How does a small helical protein hold on to a surface where greasy side chains lie among charged and polar ones? Covering the nonpolar patches is favorable, but any polar group that loses its water needs a new partner. The target here is a PduT-like ethanolamine utilization protein from Peptoniphilus, possibly a single domain of it, and the binder is a 78-residue minibinder. All structures and outcomes below are computed, and none comes from an assay.

Target sequence: MNKSFILIEFNQISKSYEILNNILLNYPVKIFLSKNICPGRILFILEGFDSDLISINIFCKDNHVNSDLVLNISKDIIKIINKNPSFKNFSSLFVLESKNSITAIKAADICNKYSNINLLKIQINLGLFGKGLFFAQGELSSTKQCSKLISKFFNENDIINTSIIERPTQELLKII

Starting binder: HNETEISLTEIEIAMVQEEAEILERVIEEYYRPIRRGPGGNDPRTRMKRRIYARVKKILMELQEELRELQAELERLKQ

Computed backbone of the complex, before any changes:
């Protein structure tokens, strides 16, 4: 069963707790992540069913709260957020760096759906100052397909860089 | 020549179609209009009605986008 995430971002941290509590009282969602993402900003990621998150997103938009919705995300994406990577024997590594966390999550989901890859890691935390990182393995054709998917479906301004690394060393893989 | 663009357009159609199907389900199962009654004017019920109207509008826009993408796919295959 796929779950969805909504990212809600505030530049008034005190107000954010008021609004988040209201959401939690009215919807059966879970807090997946709460992080300071840069000075003066806080990010909440809520996990829930599509219908609840769609309602929350529309409510946020109507009330001028910055929100981004990721619908129908695969369980594999959920599994690699906050998890150590599980490596397989593939010849190529794909790395995406994005200006924001939602882009990395969406990119990982699209690449997982439309390319034959092994998901390794999605990194979203304060140390990235709101950026996202997405790591995957595959054969060269699969990692090249990821690059094509990113170019087609994502705004160039949201992507910092993508890299394909052929025959990554074991020492490189260990630090992911 | 345009095989890559055909494949990417097919993926885009699949993505838009999936979103539309989710909104259709949400409309049918979760956001049916609330009947007029004693609770029809409370803030939560009014909010649900506004959300329902917005979801219907978004669905109509996705259905139009889907038609446009399907036409583009036909052009690419010619």
């Amino acid at each position: 069963m796929n779950k969805s995430f909504i990212l809600i971002e505030f530049n008034q941290i005190s107000k954010s707790y008021e609004i988040l509590n209201n959401i939690l009282l009215n919807y059966p969602v879970k807090i997946f992540l709460s992080k300071n993402i840069c000075p003066g900003r806080i990010l909440f990621i809520l996990e829930g069913f599509d219908s609840d998150l769609i309602s929350i997103n529309i409510f946020c938009k109507d009330n001028h709260v910055n929100s981004d919705l990721v619908l129908n995300i695969s369980k594999d994406i959920i599994k690699i957020i906050n998890k150590n990577p599980s490596f397989k024997n593939f010849s190529s590594l794909f790395v995406l760096e994005s200006k924001n966390s939602i882009t990395a999550i969406k990119a990982a989901d699209i690449c997982n759906k439309y390319s034959n890859i092994n998901l390794l890691k999605i990194q979203i935390n304060l140390g990235l100052f709101g950026k996202g990182l997405f790591f995957a393995q595959g054969e060269l054709s699969s990692t090249k397909q990821c690059s094509k998917l990113i170019s087609k479906f994502f705004n160039e301004n949201d992507i910092i860089n993508t890299s394909i690394i052929e025959r990554p060393t074991q020492e490189l893989l260990k630090i992911i | 020549h345009n095989e890559t663009e055909i494949s990417l357009t097919e993926i885009e159609i699949a993505m838009v179609q999936e979103e539309a199907e989710i909104l259709e389900r949400v409309i049918e199962e979760y956001y049916r209009p609330i009947r007029r009654g004693p609770g029809g004017n409370d803030p939560r019920t009014r909010m649900k009605r506004r959300i329902y109207a917005r979801v219907k509008k978004i669905l109509m826009e996705l259905q139009e986008e889907l038609r446009e993408l399907q036409a583009e796919l036909e052009r690419l295959k010619q």

The binder's first helix runs from the target's Lys148, past Phe153 and Tyr114, to Asp50 and Ser51. Its second helix meets the target's Ser55, Ile58 and Asp62. Each design adds substitutions to the working design, the best binder so far, and is compared with it.

What is E12L/R25D/R44A predicted to do to the interaction with the target?

Result: It loosens the modelled interaction greatly. The binder's Glu12 originally packs against target Phe153, Arg25 forms a salt bridge with target Asp50, and Arg44 hydrogen-bonds to target Asn26. The variant has no reliable placement, so its contacts cannot be read. An aspartate facing Asp50 could turn attraction into repulsion, though no substitution is isolated.

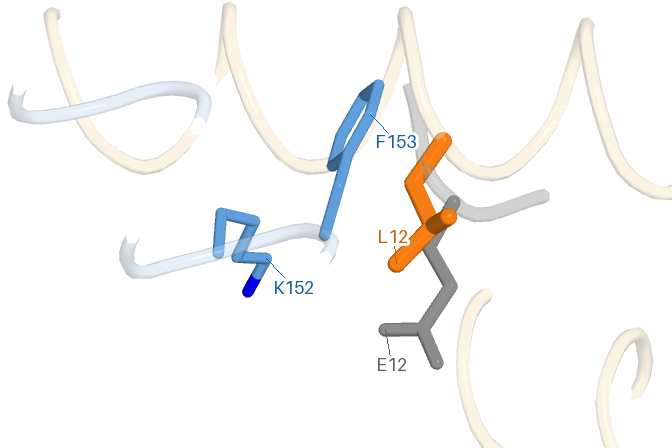
E12L near target Lys152 and Phe153, with the old side chain gray, the new one orange and target residues blue. Only one of the repeated predictions is pictured each time, with dashes for its possible hydrogen bonds; the discussion ignores those that don't recur across predictions.

Does Y31D/M47N/I51L weaken or strengthen the binder's predicted grip?

Result: Neither, the modelled grip is essentially unchanged. The binder's Asp31 gives up the tyrosine's hydrogen bonds to target Ser55 and the Ser51 backbone, while Asn47 gains one to target Tyr27. Binder Leu51 keeps the contact with Ser55 but loses Ile58. The changes may offset one another, or these contacts may matter little.

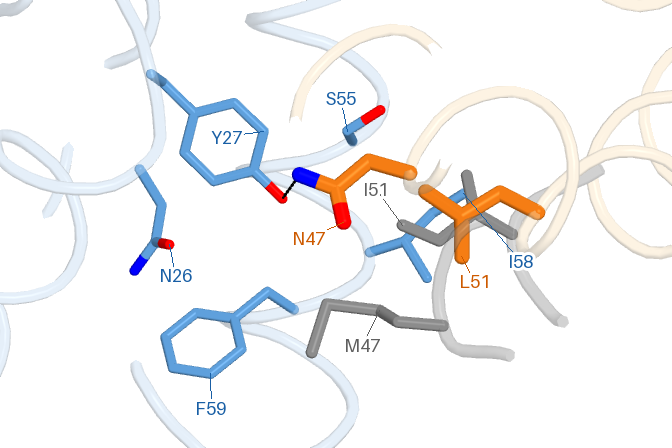
I51L and M47N with target Asn26, Tyr27, Ser55, Ile58 and Phe59.

Does E12D/Y30L/I51M compromise predicted binding relative to the working design?

Result: No, it roughly matches it. The binder's shorter Asp12 still reaches target Phe153, and Met51 covers target Ser55 and Ile58 as isoleucine does. Leu30 loses the tyrosine's contact with target Ser51, which gains a hydrogen bond from binder Glu29. Binder Tyr31 loses its bond to Ser55. This polar region seems to accept several arrangements.

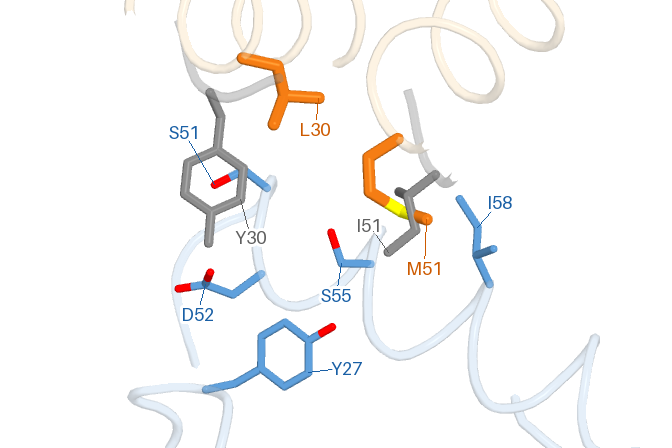
I51M and Y30L with target Tyr27, Ser51, Asp52, Ser55 and Ile58.

Is N2R/R44K likely to hurt the interaction with the target?

Result: No, the predicted interaction stays about the same. Binder position 2 has no stable contact with either side chain. Lys44 keeps the arginine's charge but loses its hydrogen bond to target Asn26, suggesting that this bond is dispensable.

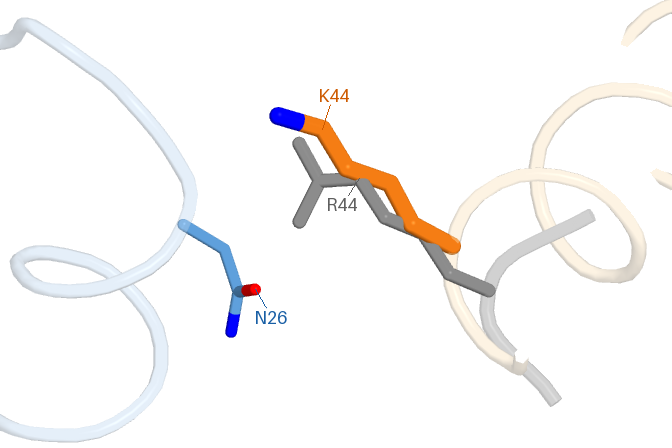
R44K beside target Asn26.

Is the T4D/E18D/L23Y variant likely to gain or lose affinity?

Result: It is predicted to gain affinity, and becomes the working design. Where the binder's Thr4 only packs against target Lys148, Asp4 forms a salt bridge. Binder Tyr23 takes over the leucine's packing on target Ile54. The shorter Asp18 loses the glutamate's hydrogen bond and packing with target Asn72, and just grazes Tyr114. The new charge pair is a plausible source of the gain, but the three substitutions share the credit.

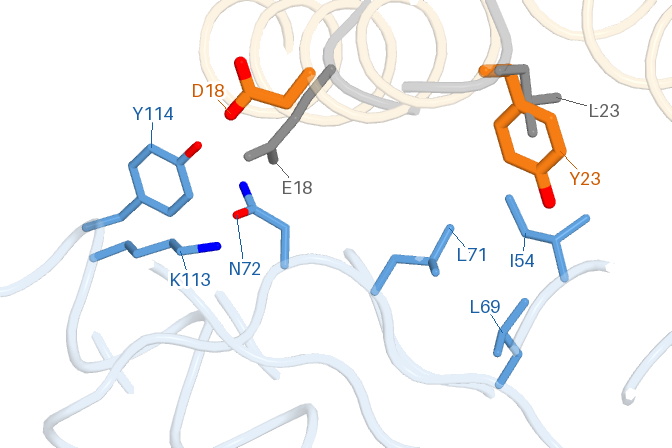
L23Y and E18D with target Ile54, Leu69, Leu71, Asn72, Lys113 and Tyr114.

Does I13V/A14V/I51L give the target a stronger predicted partner than the working design?

Result: No, an equivalent one in the model. Binder position 13 stays clear of the target, and Val14 brushes target Tyr114 as lightly as alanine does. Binder Leu51 packs on target Ile58 just as its isomer does, so the interface changes little.

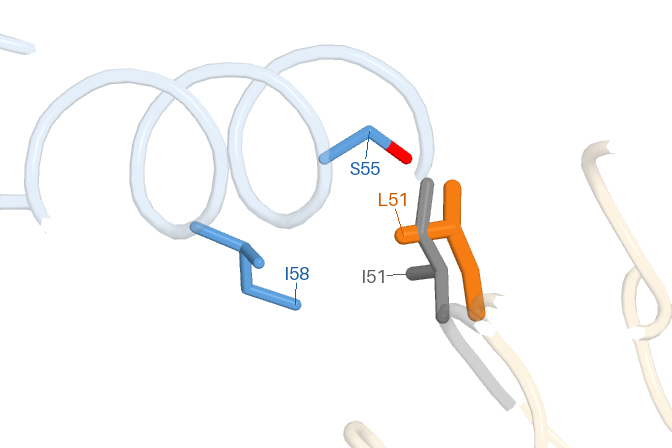
I51L with target Ser55 and Ile58.

What does G37N/R50Y do to the modelled interaction?

Result: It tightens the predicted interaction, and both substitutions are carried forward. The binder's Arg50 has no lasting contact, whereas Tyr50 packs against target Asp62 and hydrogen-bonds to it. A tyrosine offers a flat ring and a hydroxyl suited to a carboxylate. Loop position 37 stays off the target, making Tyr50 the likelier contributor. Elsewhere, binder Glu29 gains a hydrogen bond to target Ser51, and binder Val26 loses its packing on target Asp50 and Ile54.

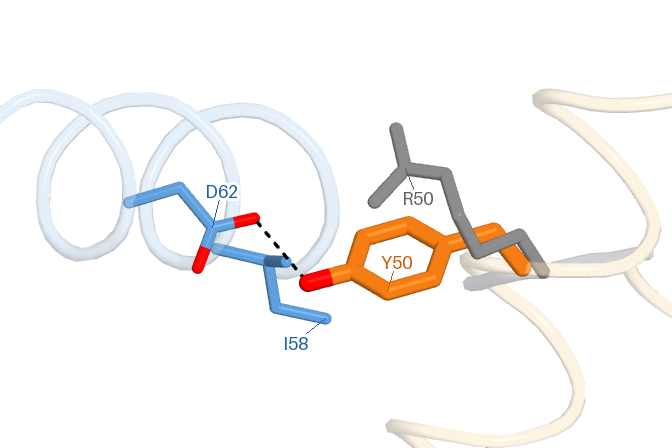
R50Y with target Ile58 and Asp62.

Would E5Q/I27A/E29Q weaken or strengthen the computed grip?

Result: It strengthens the predicted grip, giving a new working design. The binder's Gln5 grazes target Lys152 where glutamate has no steady contact, position 27 remains off the target, and Gln29 keeps the hydrogen bond to target Ser51. These small changes do not explain the gain well.

The first helix may settle differently: binder Ile22, Tyr23 and Val26 gain packing on target Asn72, Leu71 and Asp50 respectively, while binder Tyr30 eases away from Ser51.

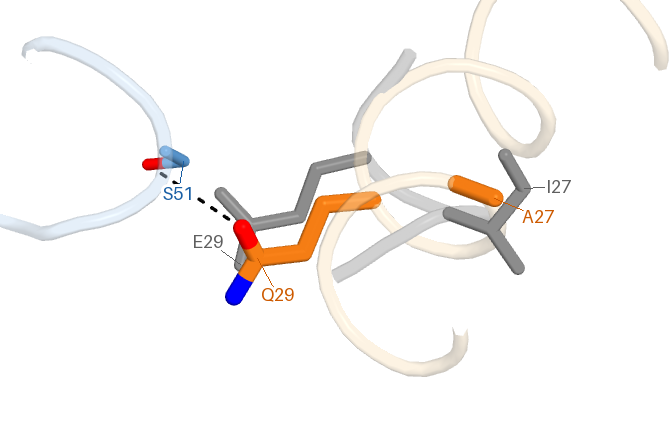
E29Q and I27A with target Ser51.

Is predicted binding compromised by D18E/Y30F/Y50P?

Result: Yes, the model has it severely compromised. In the working design, binder Asp18 now forms a salt bridge with target Lys113. Glu18 keeps this and adds contacts with target Asn72, while Phe30 packs on target Ser51 more fully than tyrosine. However, binder Pro50 loses both the hydrogen bond and the packing with target Asp62, and neighboring Ile51 comes off target Ser55 and Ile58. Proline lacks the backbone NH that a helix needs, so distortion of the second helix is a reasonable suspect.

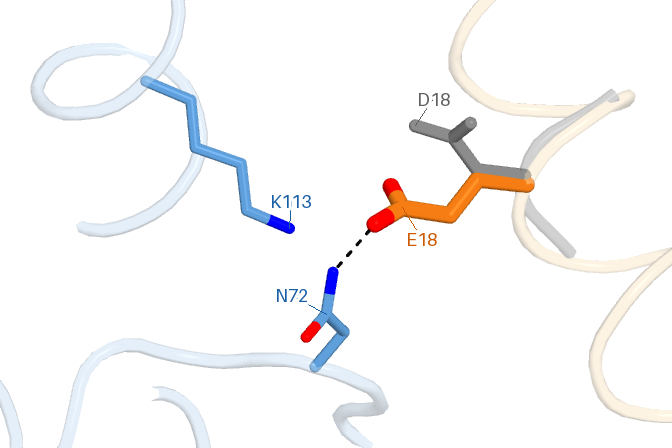
D18E with target Asn72 and Lys113.

Should D42S/R46Q/I51L be expected to hurt the interaction?

Result: No, the modelled interaction probably holds. Binder positions 42 and 46 have no stable target contact before or after, and Leu51 preserves the packing on target Ser55 and Ile58. Binder Tyr30 gains packing on target Ser51 and hydrogen bonds to Ser55, yet these bring no clear benefit.

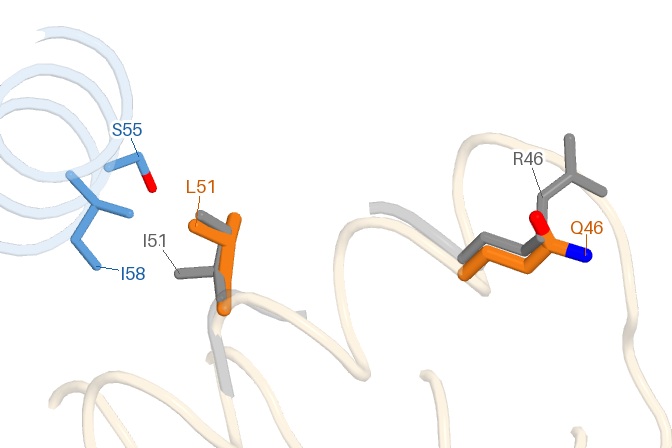
I51L beside target Ser55 and Ile58.

Would the L8E/R54Y variant be expected to gain or lose affinity?

Result: It is predicted to lose a great deal. The binder's Leu8 packs against target Lys152, but Glu8 only skims Lys152 and Phe153. A lysine has a long hydrocarbon stem, so an opposite charge need not be its best neighbor. Binder Tyr54 keeps the arginine's packing on target Ile58 but loses the salt bridge to Asp62. Binder Tyr50 gains contact with Ile58, while Ile51 loses Ser55. Either substitution, or both, could account for the drop.

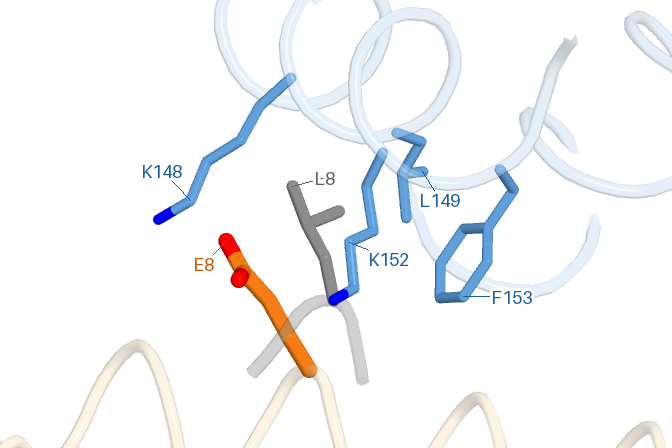
L8E with target Lys148, Leu149, Lys152 and Phe153.

Does Y30F/E65H offer the target a stronger partner in the model?

Result: No, the predicted partner is about equivalent. The binder's Phe30, like tyrosine, only brushes target Ser51 and Ser55, so the hydroxyl seems unnecessary. Position 65 stays off the target. Binder Ile51 loses its contact with Ser55 at no evident cost.

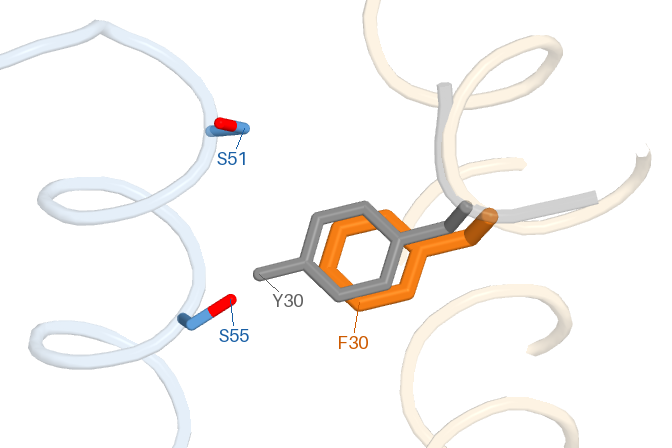
Y30F with target Ser51 and Ser55.

What is the computed effect of Y30F/M47N/I51L on the interaction?

Result: Nothing notable; the predicted interaction holds. The binder's Phe30 moves from a light touch to packing on target Ser51, position 47 has no steady contact, and Leu51 retains target Ser55 and Ile58. Binder Asp4 adds packing on target Lys148 as Ile22 loses target Asn72. Leucine again appears to stand in well at binder position 51.

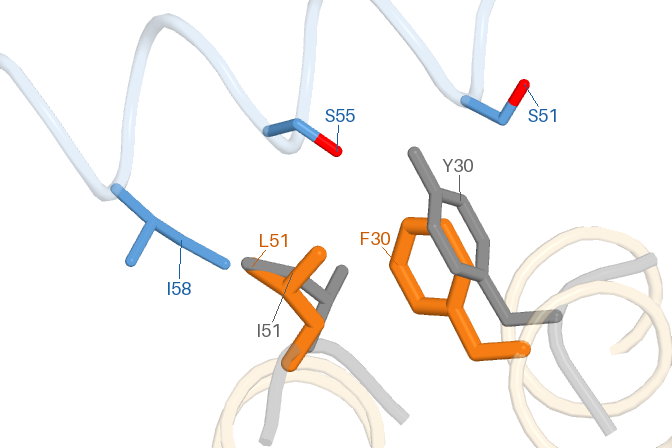
I51L and Y30F with target Ser51, Ser55 and Ile58.

Is the predicted grip weaker or stronger with R44K/Y50V?

Result: It is weaker in the model. Binder position 44 has no steady contact here as arginine or lysine. The short, nonpolar Val50 loses the tyrosine's packing and hydrogen bond with target Asp62, and binder Ile51 slips off target Ser55. Since R44K is tolerated alongside N2R, the loss of Tyr50 is the more likely cause.

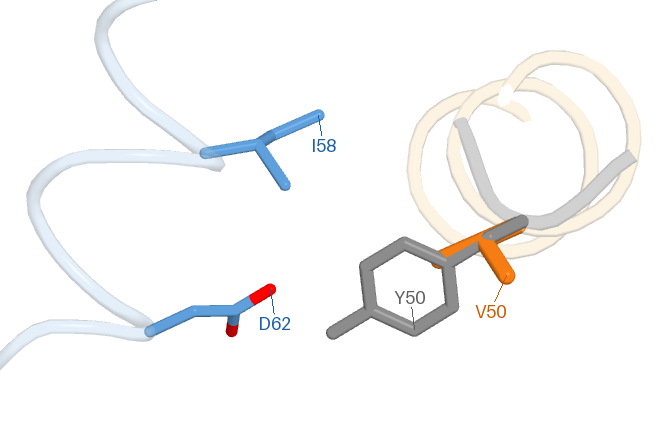
Y50V with target Ile58 and Asp62.

Does Q17R/T45I compromise computed binding?

Result: No, predicted binding is about level with the working design. Neither binder position holds a contact with the target, before or after. Binder Tyr30 gains packing on target Ser51 and Ile51 loses target Ser55, shifts that also appear in other designs with little effect.

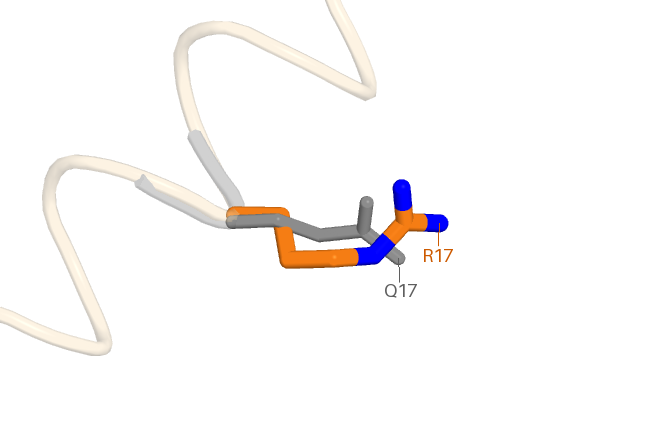
Q17R, with no target residue close enough to be drawn.

Is Q5E/Q29E/E61Q likely to harm the modelled interaction?

Result: No, it is predicted to stay much the same. The binder's Glu5 loses a faint contact with target Lys152, Glu29 keeps the hydrogen bond to target Ser51, and position 61 stays off the target. This undoes two parts of E5Q/I27A/E29Q without clear cost. That points indirectly to Ala27 as the source of the earlier gain, although it is never tested alone and has no steady target contact.

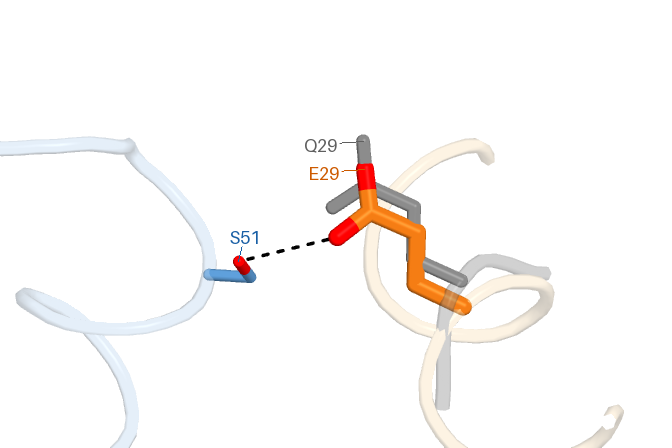
Q29E beside target Ser51.

Is M15Y/I51Y/V55L likely to gain or lose affinity?

Result: It is predicted to lose affinity by a wide margin. The binder's Met15 lies against target Tyr114 and Phe153, whereas Tyr15 keeps Phe153 but trades Tyr114 for Ile110. Binder Tyr51 still packs on target Ser55 and Ile58, and Leu55 meets Ile58 more fully than valine does. Binder Leu8 gains target Lys148 and Leu149, and Thr9 hydrogen-bonds to target Lys152, while Ile22 loses target Asn72.

The added contacts do not explain the loss. Three bulkier side chains may shift the helices out of a good fit, but the responsible substitution is unknown.

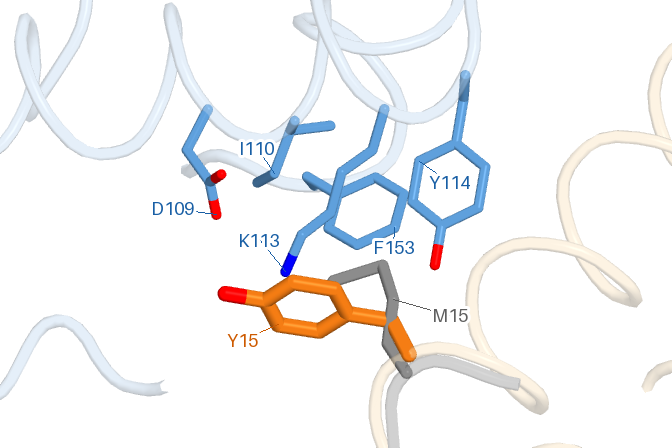
M15Y with target Asp109, Ile110, Lys113, Tyr114 and Phe153.

Does A14L/Y23F/Y30H make a stronger predicted partner than the working design?

Result: No, the model gives a weaker one. The binder's Leu14 only grazes target Tyr114, as alanine does, and His30 turns a light touch into a hydrogen bond with target Ser55. Binder Phe23 keeps target Ile54 but loses Leu71, and Ile22 loses target Asn72. The tyrosine's extra reach may help seat this stretch of helix, though the other substitutions could contribute to the decline.

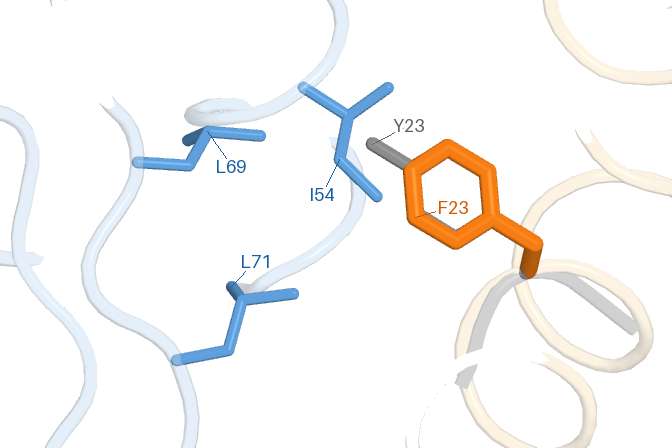
Y23F with target Ile54, Leu69 and Leu71.

The best design overall carries T4D/E5Q/E18D/L23Y/I27A/E29Q/G37N/R50Y. Its predicted binding is far better than that of the starting binder, and its interface is modelled with confidence.

Final binder: HNEDQISLTEIEIAMVQDEAEIYERVAEQYYRPIRRNPGGNDPRTRMKRYIYARVKKILMELQEELRELQAELERLKQ

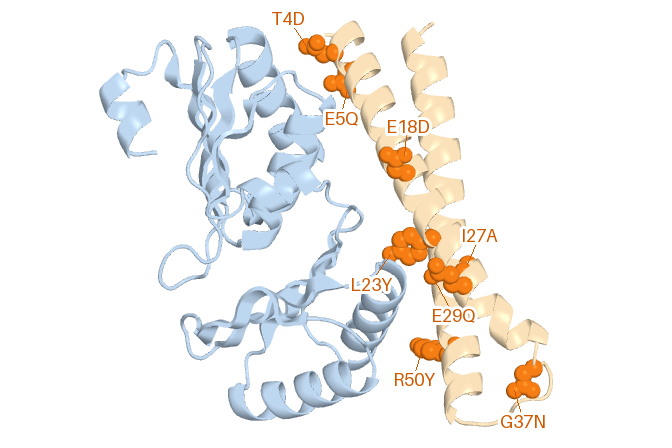
The whole final complex, with the target pale blue, the binder pale orange and side chains that differ from the start as orange spheres.

For this target, the predictions favor nonpolar packing flanked by matched charges. On the binder's first helix, Leu8 lies along target Lys152, while Ile11 and Met15 cover target Tyr114 and Phi153's aromatic surface with aliphatic side chains. Further along, binder Ile22, Tyr23 and Val26 cover the patch around target Ile54 and Leu71. Acidic binder residues at 4 and 18 pair with target Lys148 and Lys113, and binder Arg25 pairs with target Asp50. Either glutamine or glutamate at binder position 29 serves target Ser51.

On the second helix, the predictions favor Tyr50 and Arg54 together at target Asp62, with isoleucine, leucine or methionine at binder position 51 beside target Ile58. Extra hydrogen bonds to target Ser55 show no clear benefit.

The best-supported warning is against replacing binder Tyr50 with valine or proline. Acids at binder positions 8 and 25, losing Arg54, tyrosines at 15 and 51, and phenylalanine at 23 also appear in designs with weaker predicted binding, though always alongside other substitutions.